Researcher: The target is a DUF2911 domain-containing protein from Chitinophagaceae: MRYLLVFALACGFFTAGAQTPSKVRRVDAYLAIRLPGTIPVDDLGGPMKKRRVDSLWTIVAETRTPKMTWGFAWRGGRTYTVAATRVTDLKVGRAKEGGAEIYRRPAAGNYLWQLELIPYEGHKKAPARVAPGAILIQGKAGTTPFYRTLRTFTELDVAPSV

The starting design is a 68-residue minibinder: DKNGFEVTEETNEDVLAALEAGASTDAQLEAAGRRIAAKHGQNAEKATKFLRYVLDELLESRRKERQQ

How does it sit?

Modeller: Its opening loop and first and third helices gather around the target's strand from Thr144 to Thr149 and the loop from Pro127 to Arg129. All structures and outcomes here are predictions, not measurements.

Researcher: Does the F50Y variant weaken or strengthen the association?

Modeller: It is predicted to weaken it greatly. Phe50, in the binder's third helix, packs against the target's Pro127, Ala128 and Tyr147. With tyrosine, no reliable pose emerges, perhaps because this largely nonpolar spot cannot accommodate the added hydroxyl.

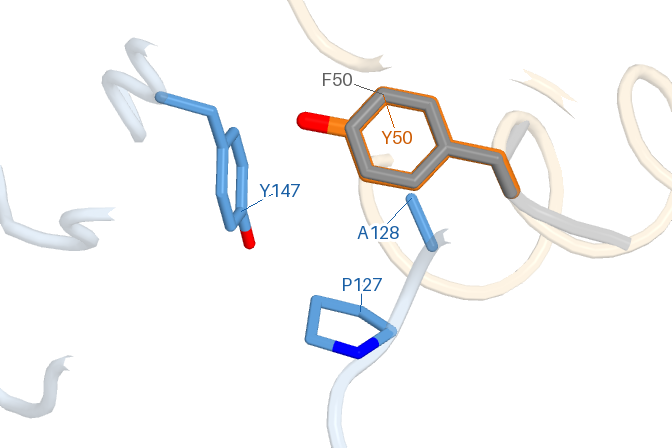
F50Y by the target's Pro127, Ala128 and Tyr147, with the old side chain gray, the new orange and target residues blue. Throughout, dashed lines are the polar contacts of just the one model drawn; only those that persist from model to model count as bonds in the text.

Researcher: Weaker or stronger: the binder with S61H?

Modeller: Much weaker, by prediction. The binder's Ser61, further along that helix, hydrogen-bonds to the target's Lys140 and rests against Thr143. Histidine leaves the placement uncertain; its ring may be too bulky there.

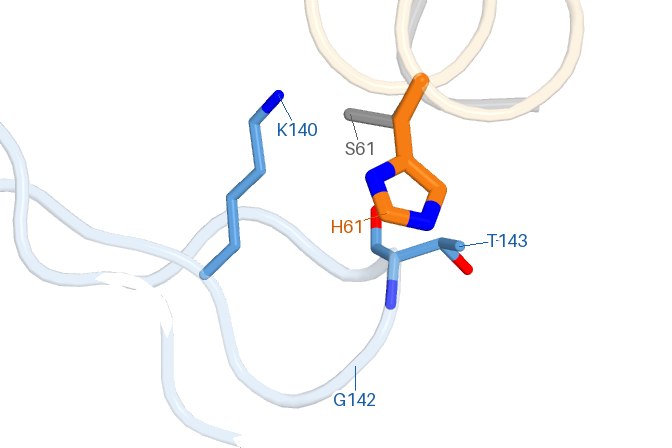
S61H overlaid near the target's Lys140 and Thr143.

Researcher: Would E6I be a gain or a loss?

Modeller: A predicted loss. Glu6, in the binder's opening loop, lies against the target's Thr149 and forms a salt bridge with Arg151. Isoleucine cannot pair with that charge, which may explain why no clear pose forms.

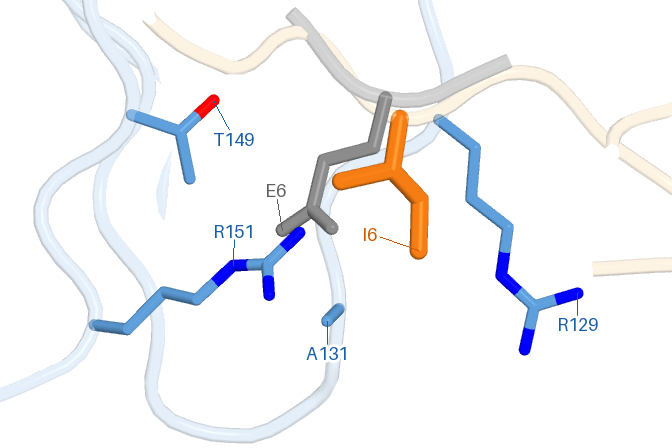
E6I near the target's Thr149 and Arg151.

Researcher: Does S61Q impair binding?

Modeller: Yes, predicted binding is badly impaired, with no dependable pose. Glutamine could in principle hydrogen-bond to the target's Lys140 as serine does, so this result and histidine's suggest that small size matters.

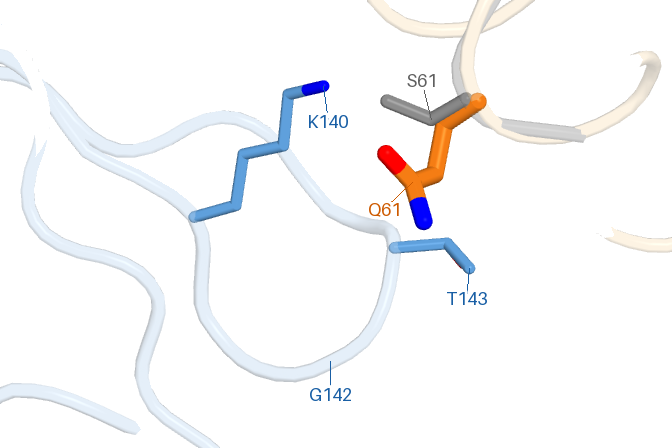
S61Q overlaid near the target's Lys140 and Thr143.

Researcher: Does E57T weaken or strengthen the association?

Modeller: It weakens the modelled association sharply. Glu57, in the binder's third helix, leans on the target's Pro145. Threonine is shorter and less suited to a helix, and either might account for the unresolved pose.

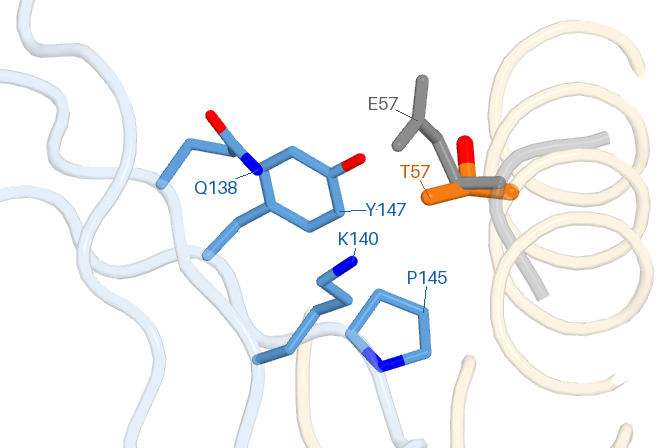
E57T near the target's Pro145 and Tyr147.

Researcher: Weaker or stronger with V7Q?

Modeller: Far weaker, as computed. The binder's loop residue Val7 packs against the target's Tyr147 while its backbone hydrogen-bonds to Thr149. With glutamine the docking becomes uncertain. Valine's compact, nonpolar side chain probably helps hold that backbone against the strand.

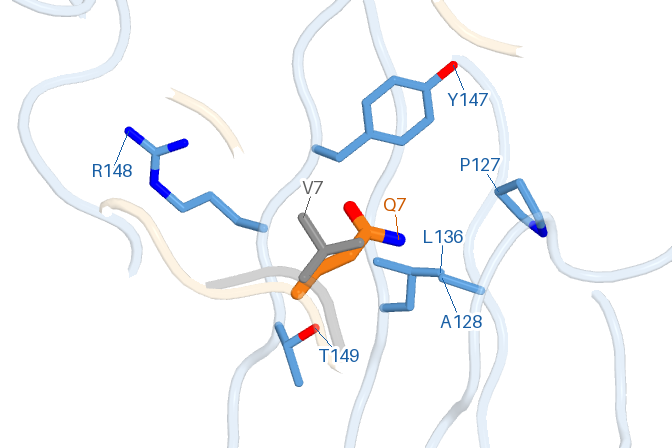
V7Q overlaid near the target's Tyr147 and Thr149.

Researcher: Is F50V a gain or a loss?

Modeller: A large predicted loss, without a trustworthy pose. Valine stays nonpolar but probably cannot span the target's Pro127, Ala128 and Tyr147. Taken with tyrosine, this suggests the site prefers a large ring without a polar tip.

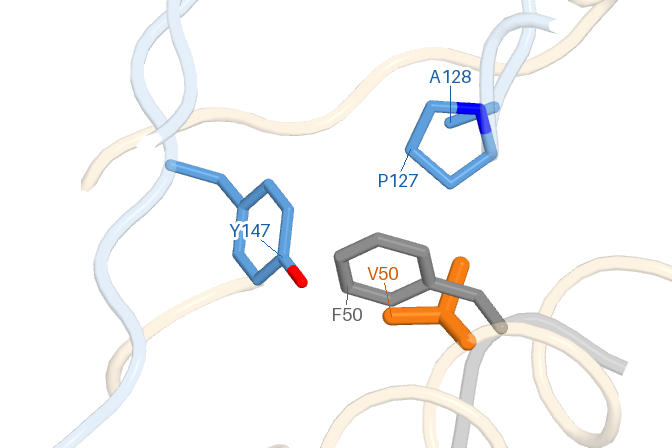
F50V overlaid near the target's Pro127, Ala128 and Tyr147.

Researcher: Does L58K impair binding?

Modeller: Yes, it is expected to. Leu58, in the binder's third helix, covers the target's Pro145. Lysine yields no settled pose, plausibly because a charged group is a poor partner for proline's hydrocarbon ring.

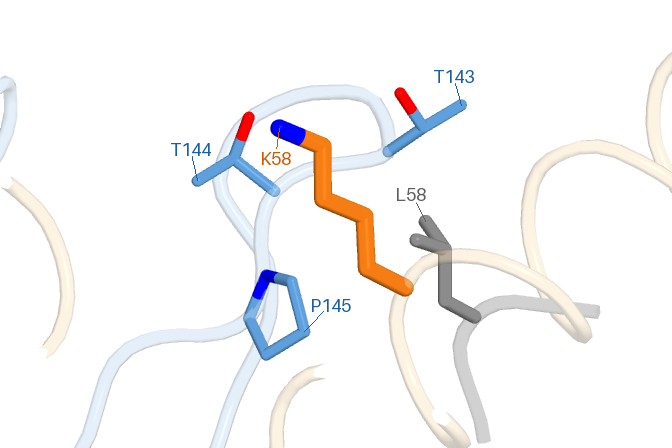
L58K near the target's Pro145.

Researcher: Does K2E weaken or strengthen the association?

Modeller: It strengthens it in the prediction, and becomes the baseline. Neither residue makes steady target contact from this spot in the opening loop. Elsewhere, the binder's Tyr53 gains a hydrogen bond to the target's Lys124, and the binder's Glu57 now packs against and hydrogen-bonds to Tyr147. The charge reversal may suit this lysine- and arginine-rich surface, though any effect looks indirect.

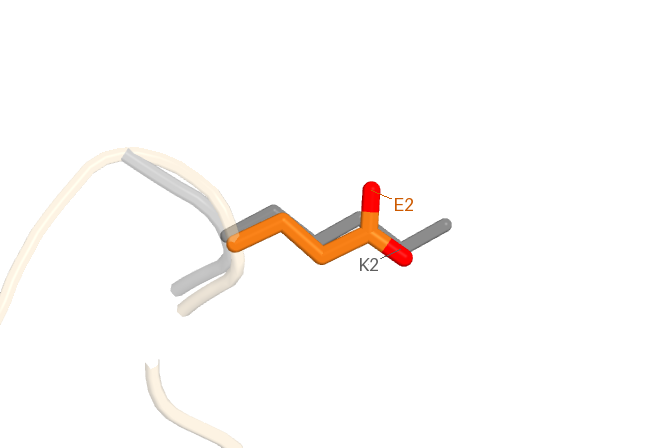
K2E, with no target residue close enough to draw.

Researcher: Weaker or stronger with E57G?

Modeller: Predicted to be much weaker, with no convincing placement. Glycine removes the side chain that now touches the target's Pro145 and Tyr147, and it may also loosen the helix.

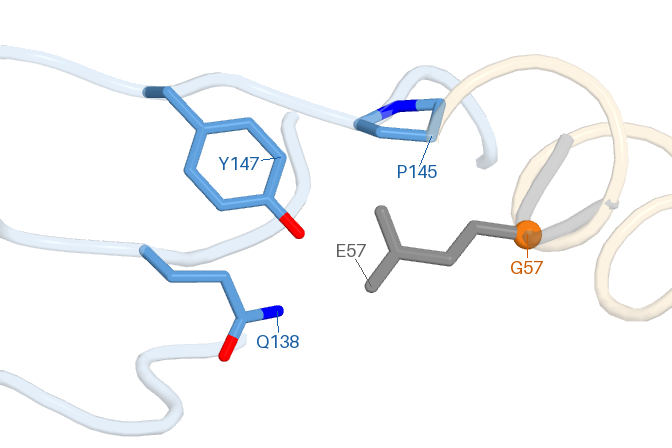
E57G overlaid near the target's Pro145 and Tyr147.

Researcher: Would E65S be a gain or a loss?

Modeller: A computed loss. Glu65, late in the binder's third helix, rests on the target's Thr143, which serine only grazes. The Tyr53 and Glu57 contacts gained with K2E also disappear. The longer side chain may steady this end of the helix.

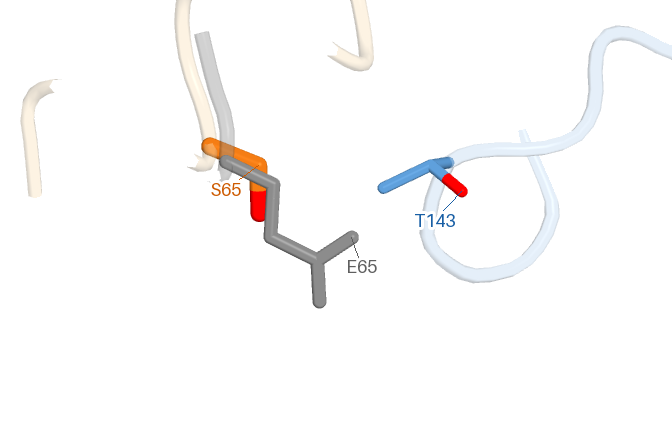
E65S beside the target's Thr143.

Researcher: Does E57I impair binding?

Modeller: Yes, severely in the model, and the pose is undefined. Isoleucine offers nonpolar bulk but cannot hydrogen-bond to the target's Tyr147. With threonine and glycine also losing, the position seems to favor glutamate's reach, polar tip and comfort in a helix.

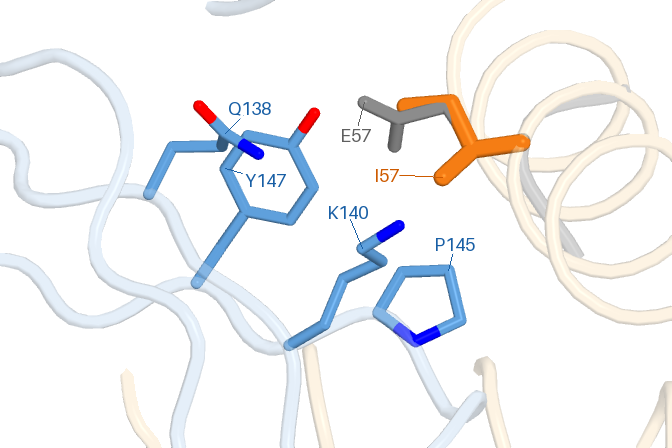
E57I overlaid near the target's Pro145 and Tyr147.

Researcher: Does E20K weaken or strengthen the association?

Modeller: It is predicted to weaken it. Glu20, in the binder's first helix, has no steady target contact, and lysine merely brushes the target's Phe7. The binder loses Tyr53's bond to the target's Lys124 and Glu57's packing on Tyr147. Added positive charge may be unwelcome, but local contacts don't explain this.

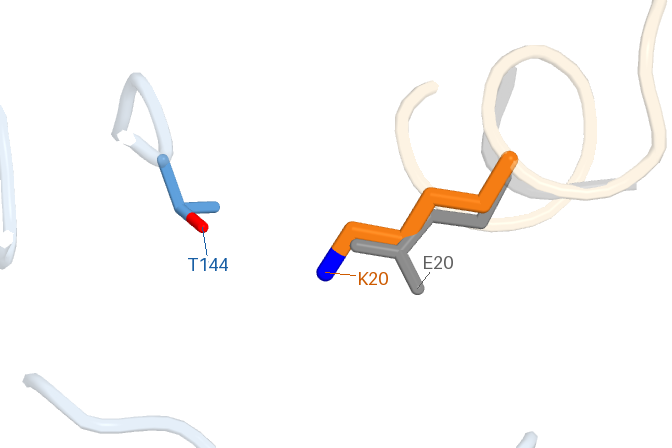
E20K near the target's Thr144, with the old binder laid onto the new pose.

Researcher: Weaker or stronger with D1N?

Modeller: Far weaker, according to the prediction. The binder's Asp1 only skims the target's Arg129 in the baseline, and asparagine makes no lasting contact. The same Tyr53 bond and Glu57 packing go. Losing attraction to the arginine may contribute, though so faint a contact hardly explains so large a drop.

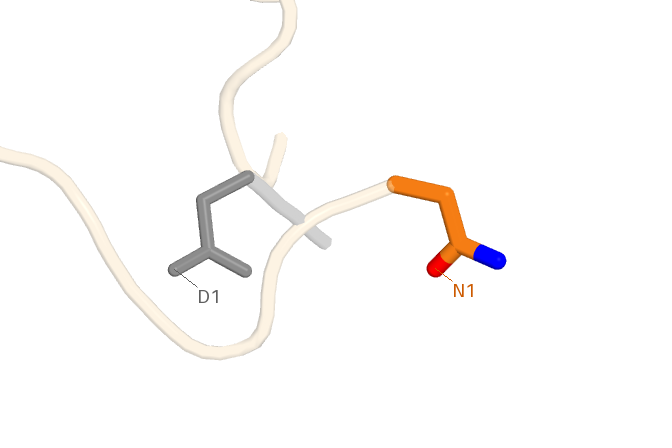
D1N, with the old binder laid onto the new pose and no target residue near enough to show.

Researcher: On this baseline, is E6I a gain or a loss?

Modeller: A large modelled loss. Isoleucine again removes the salt bridge to the target's Arg151 and leaves no credible pose. The acid at binder position 2 apparently cannot stand in for Glu6.

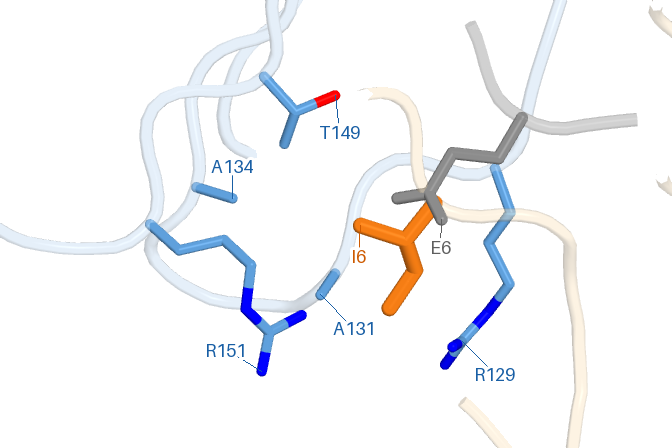
E6I near the target's Arg129, Thr149 and Arg151.

Researcher: Does N12F impair binding?

Modeller: No, it improves predicted binding and joins K2E in the baseline. Asn12, in the binder's first helix, touched the target's Tyr147 and hydrogen-bonded to its backbone. Phenylalanine gives up that bond but spreads across Pro145, Phe146 and Tyr147, and the broader nonpolar contact probably outweighs the loss. The binder's Glu6 also gains a salt bridge to the target's Arg129, and Val7 reaches Leu136.

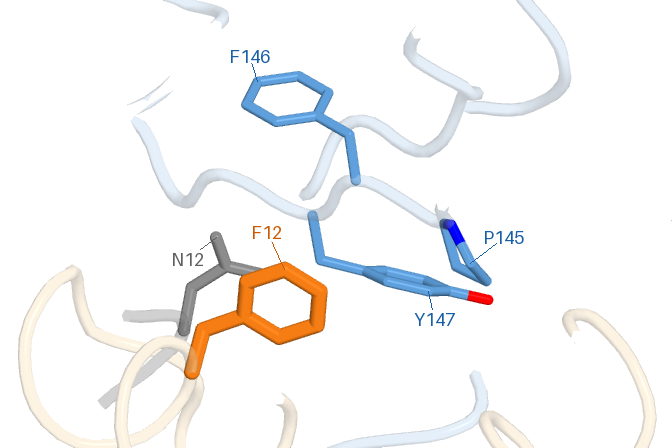
N12F beside the target's Pro145, Phe146 and Tyr147.

Researcher: Does T11S weaken or strengthen the association?

Modeller: It strengthens the computed association and is kept. Serine removes a methyl group from the binder's first helix. Neither residue has a steady hold on the target, so contacts leave the gain unexplained.

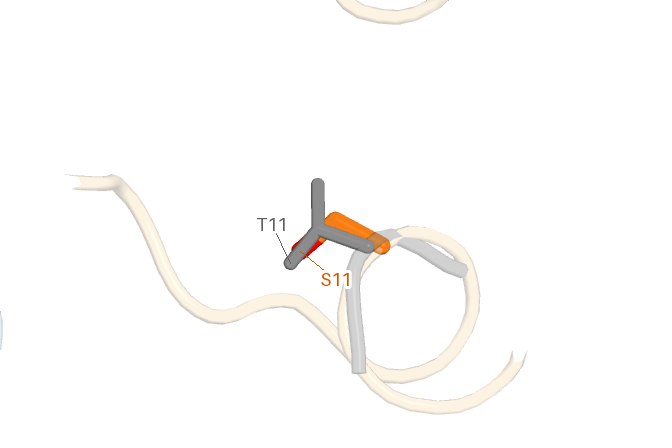
T11S, with no target residue close enough to draw.

Researcher: Which design is best overall?

Modeller: The one combining the K2E, N12F and T11S substitutions. Its predicted binding is far better than the start's, and its modelled interface is confident.

Its sequence is: DENGFEVTEESFEDVLAALEAGASTDAQLEAAGRRIAAKHGQNAEKATKFLRYVLDELLESRRKERQQ

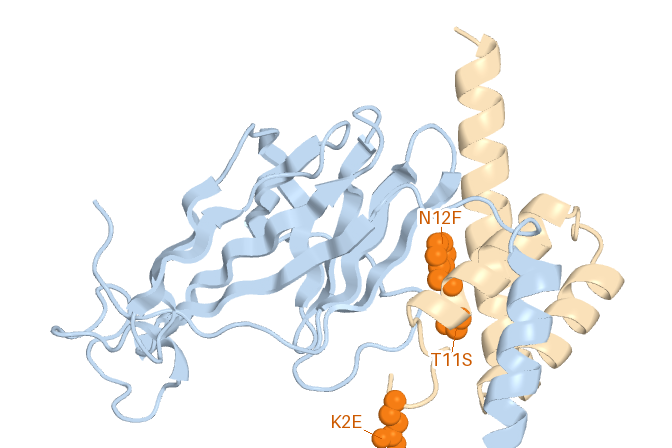
The final complex, with the target pale blue, the binder pale orange and the changed side chains as orange spheres.

Researcher: What does this target want from a binder?

Modeller: The predictions favor nonpolar cover around the target's Pro145, Phe146 and Tyr147, supplied by the binder's Val7, Phe12, Phe50 and Leu58. Around that core they favor polar partners: the binder's Glu6 for the target's Arg129 and Arg151, Glu57 for Tyr147, and a small Ser61 for Lys140, with the longer Glu65 reaching Thr143. The binder's Glu9 also pairs with the target's Arg148, and Tyr53 with Lys124, though neither is varied here.

Acids at binder positions 1, 2 and 20 and serine at 11 are preferred for less certain reasons. The predictions argue against removing those acids or Glu6, putting polar groups at 7, 50 or 58, shrinking Phe50 or Glu65, enlarging Ser61, or replacing Glu57 with glycine, threonine or isoleucine.